A methionine on a helix of the Achromobacter acyl carrier protein offers a flexible, oily side chain, and the starting nanobody gathers around it. The structures and binding outcomes below are all computed, and none has been measured.

Target: MVNVDTVVQIIRSQDLIPDFSTFDPSATFTDNGIDSLDQMTIHLGIEEHFHIKFTEDELGQAQSATQITALLNARGL

Starting binder: QVQLQESGGGLVQAGGSLTLSCAVSGLTFSIKANGWFRQAPGKEREFVAAIRLENGRTYYTDSVKGRFTISRDNAKNTVFLQMNSLKPEDTAVYYCAALVEVYKDYGGREKLFQYWGQGTQVTVSS

In silico complex, binder last:
């Protein structure tokens, strides 16, 4: 069972967000001020950490840390 | 071990269209994503678009959304950038790039991509 804090720490480790104190895991990456290239970097980092490849449908739903956590748990991780 | 060669640049009037191509060769099976970047004189290289090979998902910088389309022809190992509704501010050298390795602690958006072409000039006249 993956919790959202695990996903948040992976994103934090990528050093994409200058002021992580304002990061809201339930808000979309776009609403957190994270641009498109950085969103690709987040998706790739999560996939690498868990050794998975999200489908395009899953990536369309992977727009917040909370949503990514739900997708990982749906896969039985 | 990946080589990239851009083509299709040129001079075009504002409002016009242009298609850039990028021939990709070498160890192409290892590529996880392709991208396009651009650099205007005196400016930093900036991200334009990327496409992931595993799932086809695309990513665009805000200023080109709705105008530019990245695509890839897997049979030809060719990456395309379709540029529509061109503006003078799109004038730049456009670089094709390939991502092979995902670093856990990388610091720099250009460092996400390891292989680069030589660039092709796009000039948009008013």
């Amino acid at each position: 069972m993956v919790n959202v804090d695990t996903v948040v720490q992976i994103i934090r480790s990528q050093d994409l967000i200058p002021d992580f104190s304002t990061f809201d895991p339930s808000a979309t990456f776009t609403d957190n001020g994270i641009d498109s290239l950085d969103q690709m970097t987040i998706h790739l980092g999560i996939e690498e950490h868990f050794h998975i490849k999200f489908t395009e449908d899953e990536l369309g739903q992977a727009q917040s840390a909370t949503q990514i956590t739900a997708l990982l748990n749906a896969r039985g991780l | 071990q990946v080589q990239l060669q851009e083509s299709g640049g040129g001079l075009v009037q504002a409002g016009g269209s242009l298609t850039l191509s990028c021939a990709v060769s070498g160890l192409t099976f290892s590529i996880k994503a392709n991208g396009w970047f651009r650099q205007a004189p005196g400016k930093e290289r900036e991200f334009v678009a990327a496409i992931r090979l595993e799932n086809g998902r695309t990513y665009y910088t805000d200023s080109v959304k709705g105008r530019f389309t990245i695509s890839r022809d897997n049979a030809k190992n060719t990456v395309f950038l379709q540029m529509n509704s061109l503006k003078p501010e799109d004038t730049a050298v456009y670089y094709c790039a390939a991502l092979v390795e995902v670093y856990k602690d990388y610091g720099g958006r250009e460092k996400l991509f390891q292989y680069w072409g030589q660039g092709t000039q796009v000039t948009v006249s008013s």

Residues are numbered sequentially along each chain, without an antibody numbering scheme. Each design mutates the template, meaning the best binder so far, and is compared with it.

## Design 1

The binder's Leu99, in CDR3, grazes target Met40 and Leu44. Judge the L99V variant: does predicted binding drop?

Prediction: No, it holds steady. The shorter valine makes no lasting contact, suggesting that the leucine contributes little. The template is unchanged.

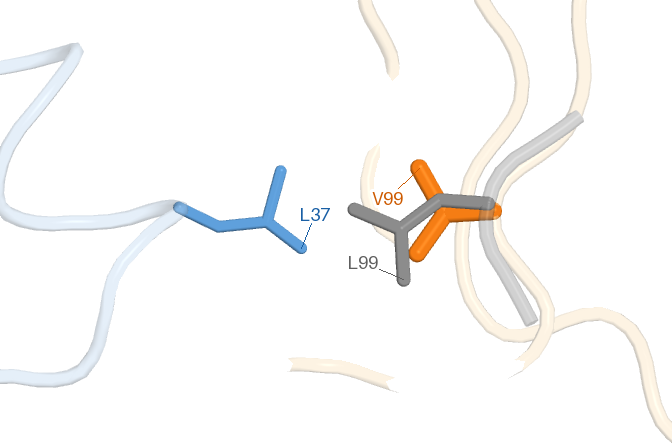
Close-up of L99V near target Leu37, with the old side chain gray, the new one orange and target residues blue. Here and below, any dashes link polar atoms that lie close in one sampled model; the text counts only contacts that most of the models share.

## Design 2

In CDR2, Glu54 brushes target Lys53. In CDR3, Tyr103 has no steady partner, while Arg109 forms salt bridges with target Asp35 and Asp38 and rests on Leu37. Is the E54A, Y103S, R109Y variant predicted to be the better binder?

Prediction: No, it is comparable, so the template stays. The pose shifts: Ala54 loses contact, Ser103 hydrogen-bonds through backbone to target Ser36, and Tyr109 lies against target Met40, His43, Leu44, Glu47 and Leu59, hydrogen-bonding to Glu47. These gains may offset the lost bridges.

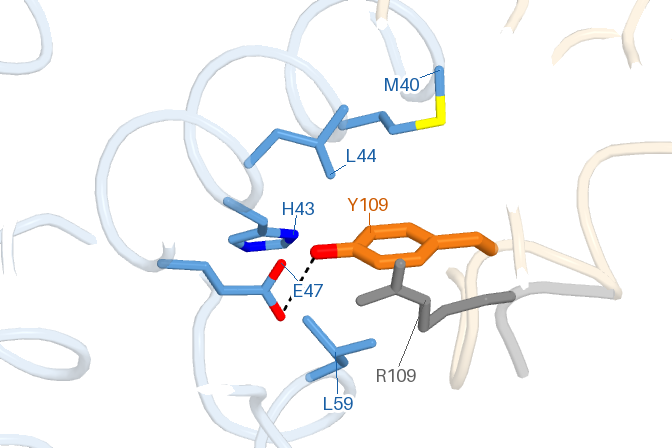
Close-up of R109Y with target Met40, His43, Leu44, Glu47 and Leu59.

## Design 3

In CDR2, Ala50 touches target Met40, Arg52 covers Met40 and Leu44 while pairing with Glu47, and Arg57 leans on Leu59. Could A50V, R52M and R57L give a tighter predicted hold?

Prediction: No, a looser one, and the template stays. In a shifted pose, the hydrophobic contacts persist and Leu57 adds target Glu56, while the salt bridge disappears. The decline cannot be assigned to that loss or to any single mutation.

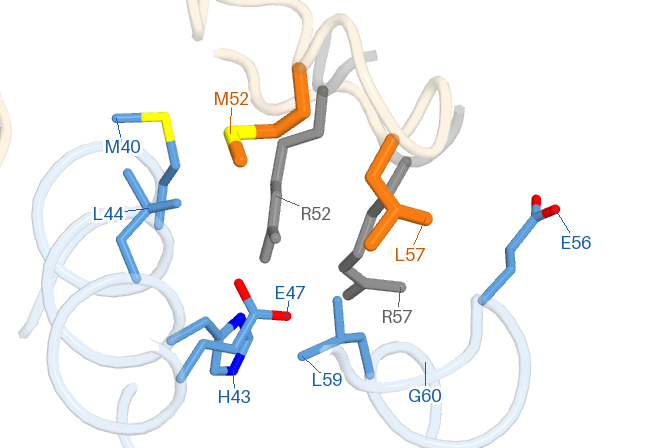
Close-up of R52M and R57L with target Met40, Leu44, Glu47, Glu56 and Leu59.

## Design 4

Tyr106 in CDR3 rests against target Thr41. Would Y106K help or hurt the modelled interaction?

Prediction: Neither, really, so it is not kept. Lys106 only skims target Asp15, but the pose shifts, bringing binder Ala33 onto target Met40 and binder Phe113 onto target Leu37. The tyrosine's contact appears replaceable.

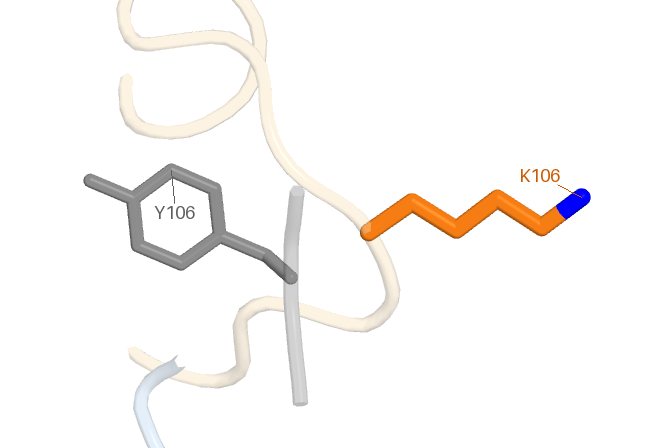
Close-up of Y106K, with no target residue near enough to draw.

## Design 5

Arg52 pairs with target Glu47 and covers Met40 and Leu44. Its CDR2 neighbor Asn55 brushes target Phe54, Glu56 and Leu59, and Tyr106 touches target Thr41. Determine whether predicted binding rises after R52Q, N55D and Y106R.

Prediction: No, it falls, and the template stands. The pose shifts, Gln52 keeps the packing without the bridge, and Arg106 grazes target Gln14 and Asp15. Asp55 sits near target Glu47, so repulsion between the acids may contribute.

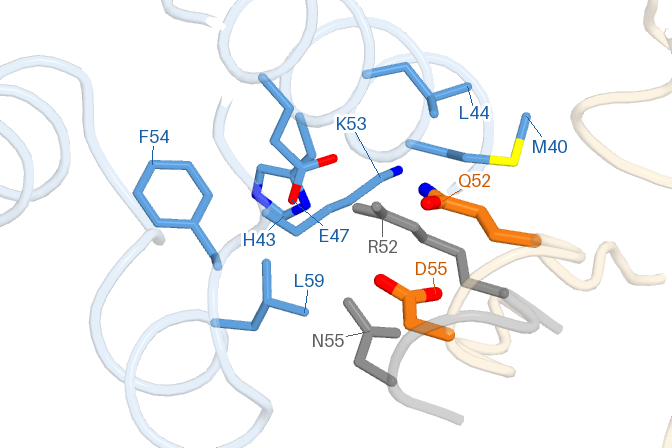
Close-up of R52Q and N55D with target Met40, Leu44, Glu47 and Phe54.

## Design 6

Tyr59 in CDR2 lies against target Ser36 and Met40 and hydrogen-bonds to His43. In CDR3, Lys104 skims target Ser13 and Gln14, and Phe113 touches Met40. In what direction, if any, would Y59S, K104G and F113H move predicted binding?

Prediction: Sharply downward, leaving the template in place. No reliable pose emerges. Replacing two hydrophobic rings beside the methionine could explain this, though the mutations are not separated.

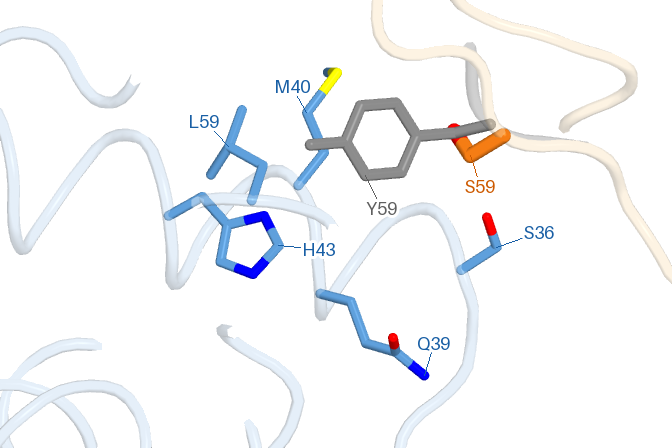
Close-up of Y59S with target Ser36, Met40 and His43.

## Design 7

Arg57 leans on target Leu59, Tyr59 contacts target Ser36, Met40 and His43, and Leu99 grazes target Met40 and Leu44. Judge the R57L, Y59F, L99M variant: does predicted binding drop?

Prediction: Yes, it drops, and the template stays. In a shifted pose, Leu57 scarcely reaches target Leu59, while Met99 meets target Leu44. Phe59 keeps the packing but has no hydroxyl to bond with target His43, a plausible cost.

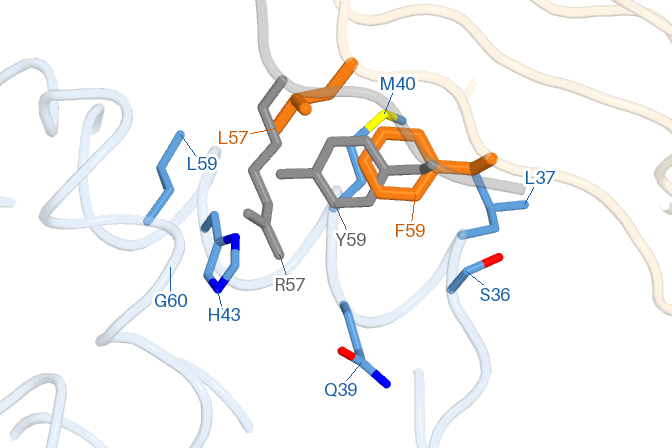
Close-up of Y59F and R57L with target Ser36, Met40, His43 and Leu59.

## Design 8

Arg52 contacts target Met40, Leu44 and Glu47, Glu54 brushes target Lys53, and Tyr106 touches target Thr41. Is the R52Y, E54L, Y106L variant predicted to be the better binder?

Prediction: No, it is far worse and is discarded. With no trustworthy pose, contacts cannot explain the result. A rigid ring at binder position 52 might fit less readily than a flexible chain.

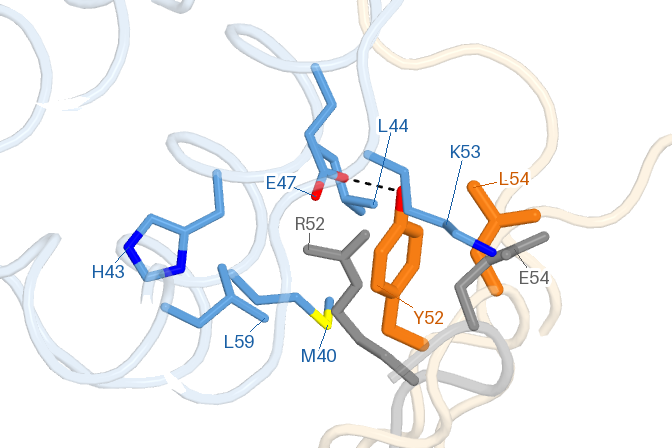
Close-up of R52Y and E54L with target Met40, Leu44, Glu47 and Lys53.

## Design 9

Ala50 touches target Met40. In CDR3, Lys104 skims target Ser13 and Gln14, and Asp105 skims Ser13. Could A50E, K104R and D105P tighten the predicted hold?

Prediction: No, it loosens, and the template stays. The binder docks differently, with Arg104 on target Met40 and Leu44 and bridging to Glu47. Glu50 and Pro105 find no steady partners. A charge facing the oily methionine may disfavor the original arrangement.

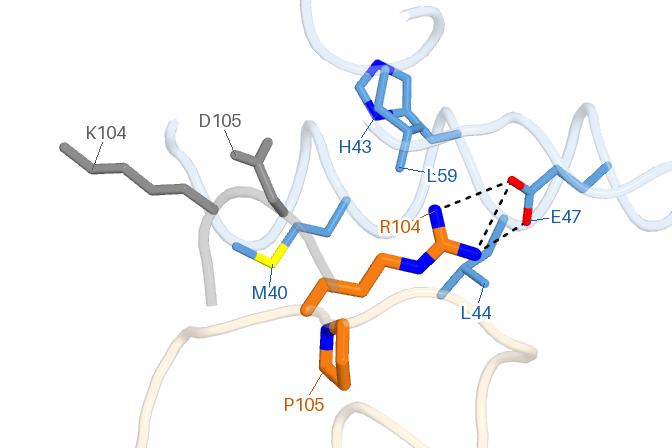
Close-up of K104R and D105P with target Met40, Leu44 and Glu47.

## Design 10

Arg57 leans on target Leu59, and Arg109 contacts target Asp35, Leu37 and Asp38. Glu110 in CDR3 has no steady partner. Would R57S, R109K and E110T help or hurt the modelled interaction?

Prediction: They help, and this design becomes the template. Lys109 preserves the salt bridges and packing, Ser57 grazes target Glu56 and Leu59, and Thr110 makes no lasting contact. A pose shift brings binder Val102 onto target Glu48 and binder Tyr106 onto target Gln14. Removing an acid near this acidic surface may help, but no mutation is isolated.

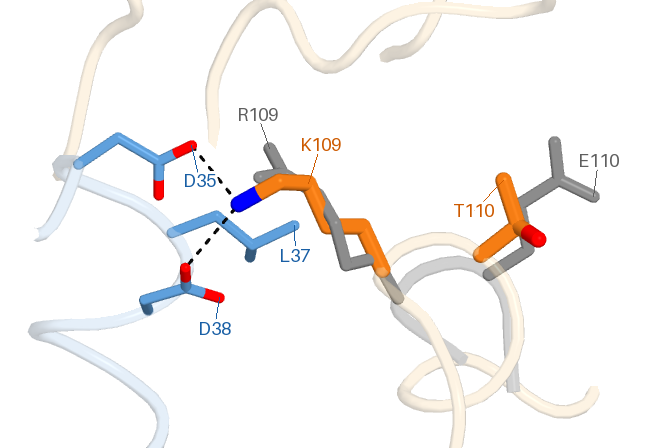
Close-up of R109K and E110T with target Asp35, Leu37 and Asp38.

## Design 11

Gly107 in CDR3 makes no steady contact with the target. Determine whether predicted binding rises after G107T.

Prediction: Yes, it rises, and G107T joins the template. Thr107 itself only brushes target Asp15. However, binder Lys104 now hydrogen-bonds to the backbone of target Ser13, and binder Thr110 bonds to the backbone of target Gln14 and rests on Thr41. Binder Tyr106 loses its packing, and binder Val102 leaves target Glu48. Threonine restricts the backbone more than glycine does, so it probably acts by reshaping the loop.

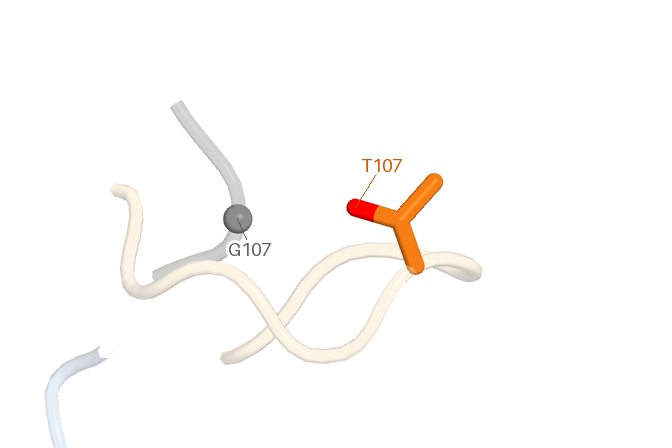
Close-up of G107T, with no target residue near enough to draw.

## Design 12

Tyr59 now lies against target Met40 and His43, still hydrogen-bonding to the histidine. In what direction, if any, would Y59R move predicted binding?

Prediction: Steeply downward, so the template keeps tyrosine. No dependable pose is found. This lone mutation suggests that a flexible, charged chain cannot replace a flat ring tipped with a hydroxyl.

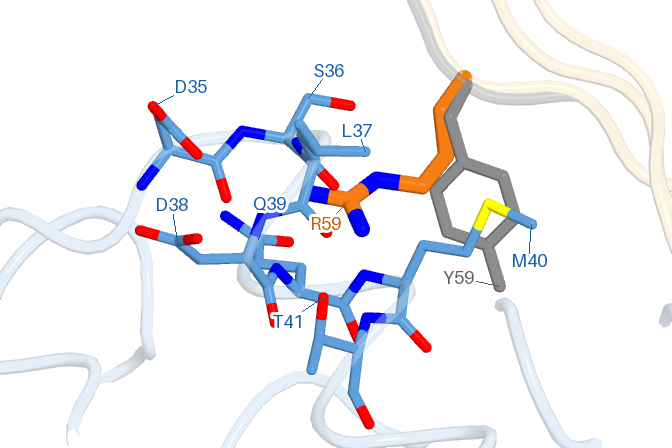
Close-up of Y59R with target Ser36, Leu37, Gln39 and Met40.

## Design 13

Lys32 in CDR1 has no steady partner, and Lys109 now just skims target Gln14 and Asp15. Thr110 hydrogen-bonds to the backbone of target Gln14 and nestles against Gln14 and Thr41. Judge the K32H, K109L, T110S variant: does predicted binding drop?

Prediction: Yes, heavily, and the template stands. His32 and Ser110 make no lasting contacts, Leu109 grazes target Leu37 and Asp38, and binder Lys104 loses its bond to target Ser13. Threonine's methyl group may help seat the loop, though losing two positive charges could also matter.

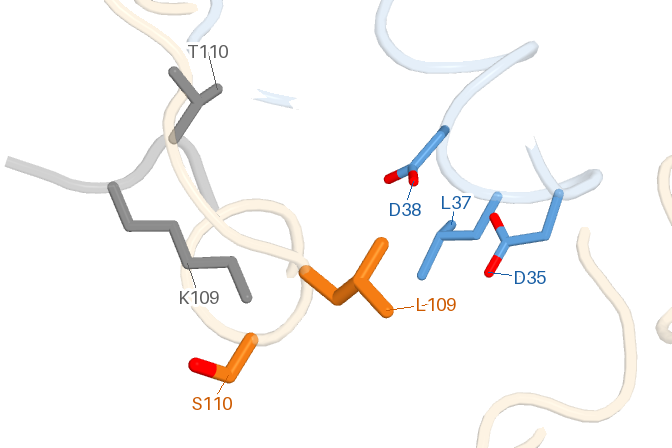
Close-up of T110S and K109L with target Asp35, Leu37 and Asp38.

## Design 14

In CDR3, Val102 touches target Leu44, Thr110 holds target Gln14 and Thr41, and Leu112 covers target Met40, Thr41 and Leu44. Is the V102N, T110E, L112Q variant predicted to bind better?

Prediction: No, worse, so the template stays. Asn102 still touches target Leu44, and both it and Gln112 hydrogen-bond to target Thr41. Glu110 loses contact, and binder Lys104 releases target Ser13. The new polar contacts, including a salt bridge from binder Lys32 to target Glu48, apparently fail to repay the lost packing and backbone bonds.

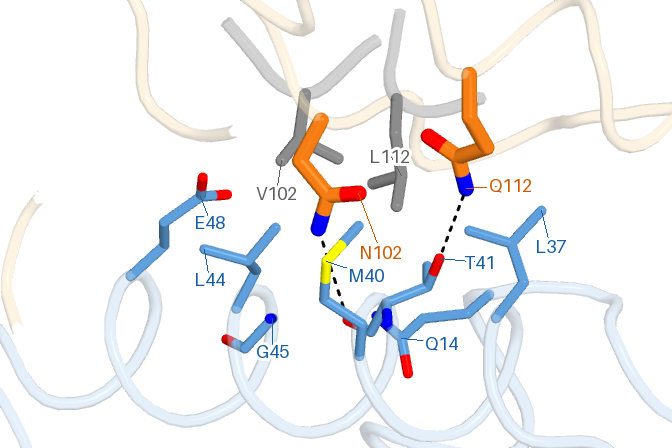
Close-up of V102N and L112Q with target Met40, Thr41 and Leu44.

## Design 15

Arg52 touches target Met40 and pairs with Glu47, Ser57 grazes target Glu56 and Leu59, and Val102 touches target Leu44. Could R52M, S57T and V102I give a tighter predicted hold?

Prediction: Yes, a tighter hold, and all three enter the template. Met52 spans target Met40, Leu44 and Leu59, Thr57 meets Leu59, and Ile102 reaches Leu44 and Glu48. Binder Asn55 settles on target Glu56, and binder Lys109 on target Asp15 and Leu16. Broader packing seems to outweigh losing the salt bridge and one bond from Thr110 to target Gln14. R52M also appears in Design 3, so its surroundings probably matter.

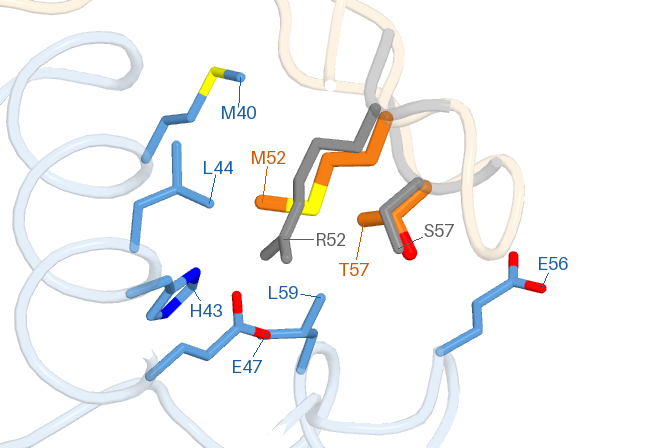
Close-up of R52M and S57T with target Met40, Leu44, Glu47 and Leu59.

## Design 16

Asn55 hydrogen-bonds to the backbone of target Phe54 and touches Glu56. Tyr59 holds target Met40 and His43, and Leu112 covers target Met40, Thr41 and Leu44. Would N55S, Y59F and L112F help or hurt the modelled interaction?

Prediction: They hurt considerably and are discarded. Ser55 loses contact, Phe59 trades target His43 for Leu59, and Phe112 leaves target Met40. The pose shifts, pulling binder Phe47 off target Leu37 and binder Tyr60 off target Ser36. The missing hydrogen bonds and a bulkier residue at 112 may all contribute.

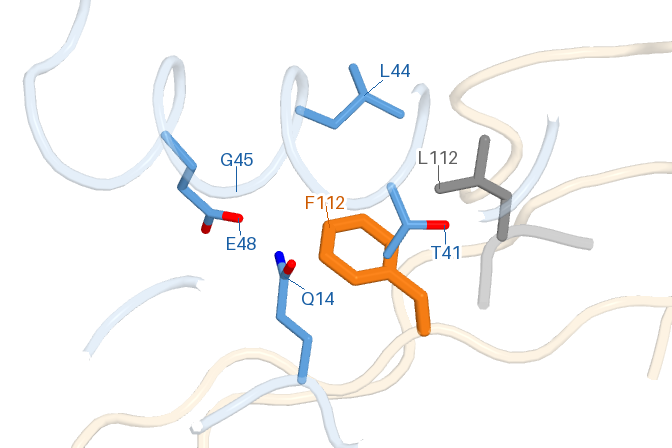
Close-up of L112F with target Gln14, Thr41, Leu44 and Glu48.

## Design 17

Tyr59 holds target Met40 and His43, Ile102 touches target Leu44 and Glu48, and Lys109 rests on target Asp15 and Leu16. Determine whether predicted binding rises after Y59G, I102V and K109Y.

Prediction: No, it falls a long way, and the template stays. In a different pose, Gly59 grazes target Leu44 and Val102 moves to target Asp35. Tyr109 covers target Met40, His43, Leu44, Glu47 and Leu59, bonding to Glu47, but apparently cannot make up for the original arrangement.

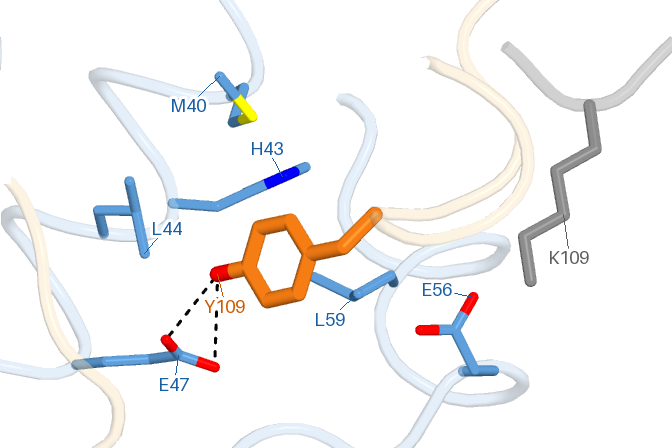
Close-up of K109Y with target Met40, His43, Leu44, Glu47 and Leu59.

## Design 18

Tyr59 lies against target Met40 and hydrogen-bonds to His43. In what direction, if any, would Y59T move predicted binding?

Prediction: Far downward, so the template is unchanged. Thr59 reaches only target Ser36, and binder Met52 slips off target Met40 and Leu59. Threonine has a hydroxyl but probably lacks the reach and flat surface to bond with the histidine and support neighboring packing.

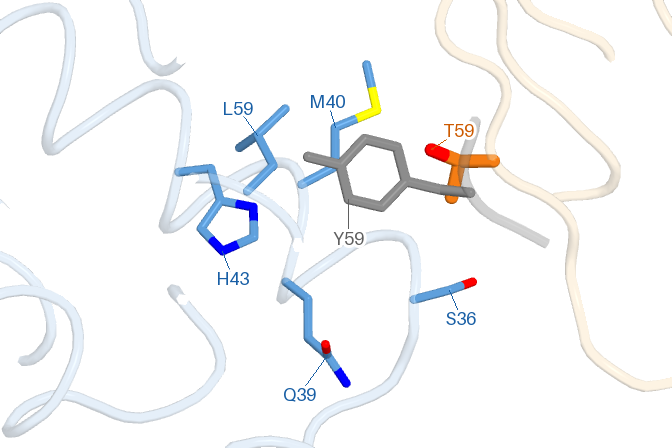
Close-up of Y59T with target Ser36, Met40 and His43.

## What the predictions favor

Design 15 is the best overall, with a confidently modelled interface and much better predicted binding than the start. It carries R52M, R57T, V102I, G107T, R109K and E110T.

Final binder: QVQLQESGGGLVQAGGSLTLSCAVSGLTFSIKANGWFRQAPGKEREFVAAIMLENGTTYYTDSVKGRFTISRDNAKNTVFLQMNSLKPEDTAVYYCAALVEIYKDYTGKTKLFQYWGQGTQVTVSS

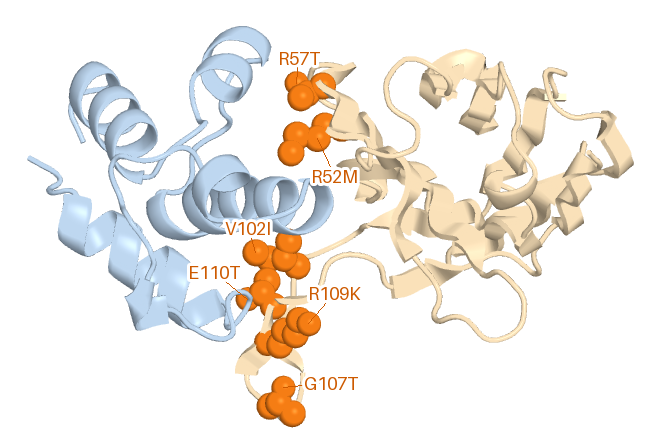
The final complex, with the target pale blue, the binder pale orange and the changed side chains as orange spheres.

The predictions favor covering target Met40, Leu44 and Leu59 with hydrophobic or partly hydrophobic side chains: Ala50, Met52, Thr57, Ile102 and Leu112. Framework Phe37 and Phe47 cover target Leu37, and binder Tyr60 makes a backbone hydrogen bond with target Ser36. The clearest preference is tyrosine at binder position 59, with its ring on target Met40 and a hydrogen bond to His43. Every design replacing it fares worse.

Around the edges, the models favor hydrogen bonds to the target's backbone, from Asn55 to Phe54, Lys104 to Ser13 and Thr110 to Gln14. Threonine at binder position 107 appears to shape CDR3 for the latter two, while the starting salt bridges seem dispensable.

On the weaker evidence of combined mutations, the predictions disfavor acids at binder positions 50, 55 and 110, rings at 52 and 112, and polar replacements at 102 and 112.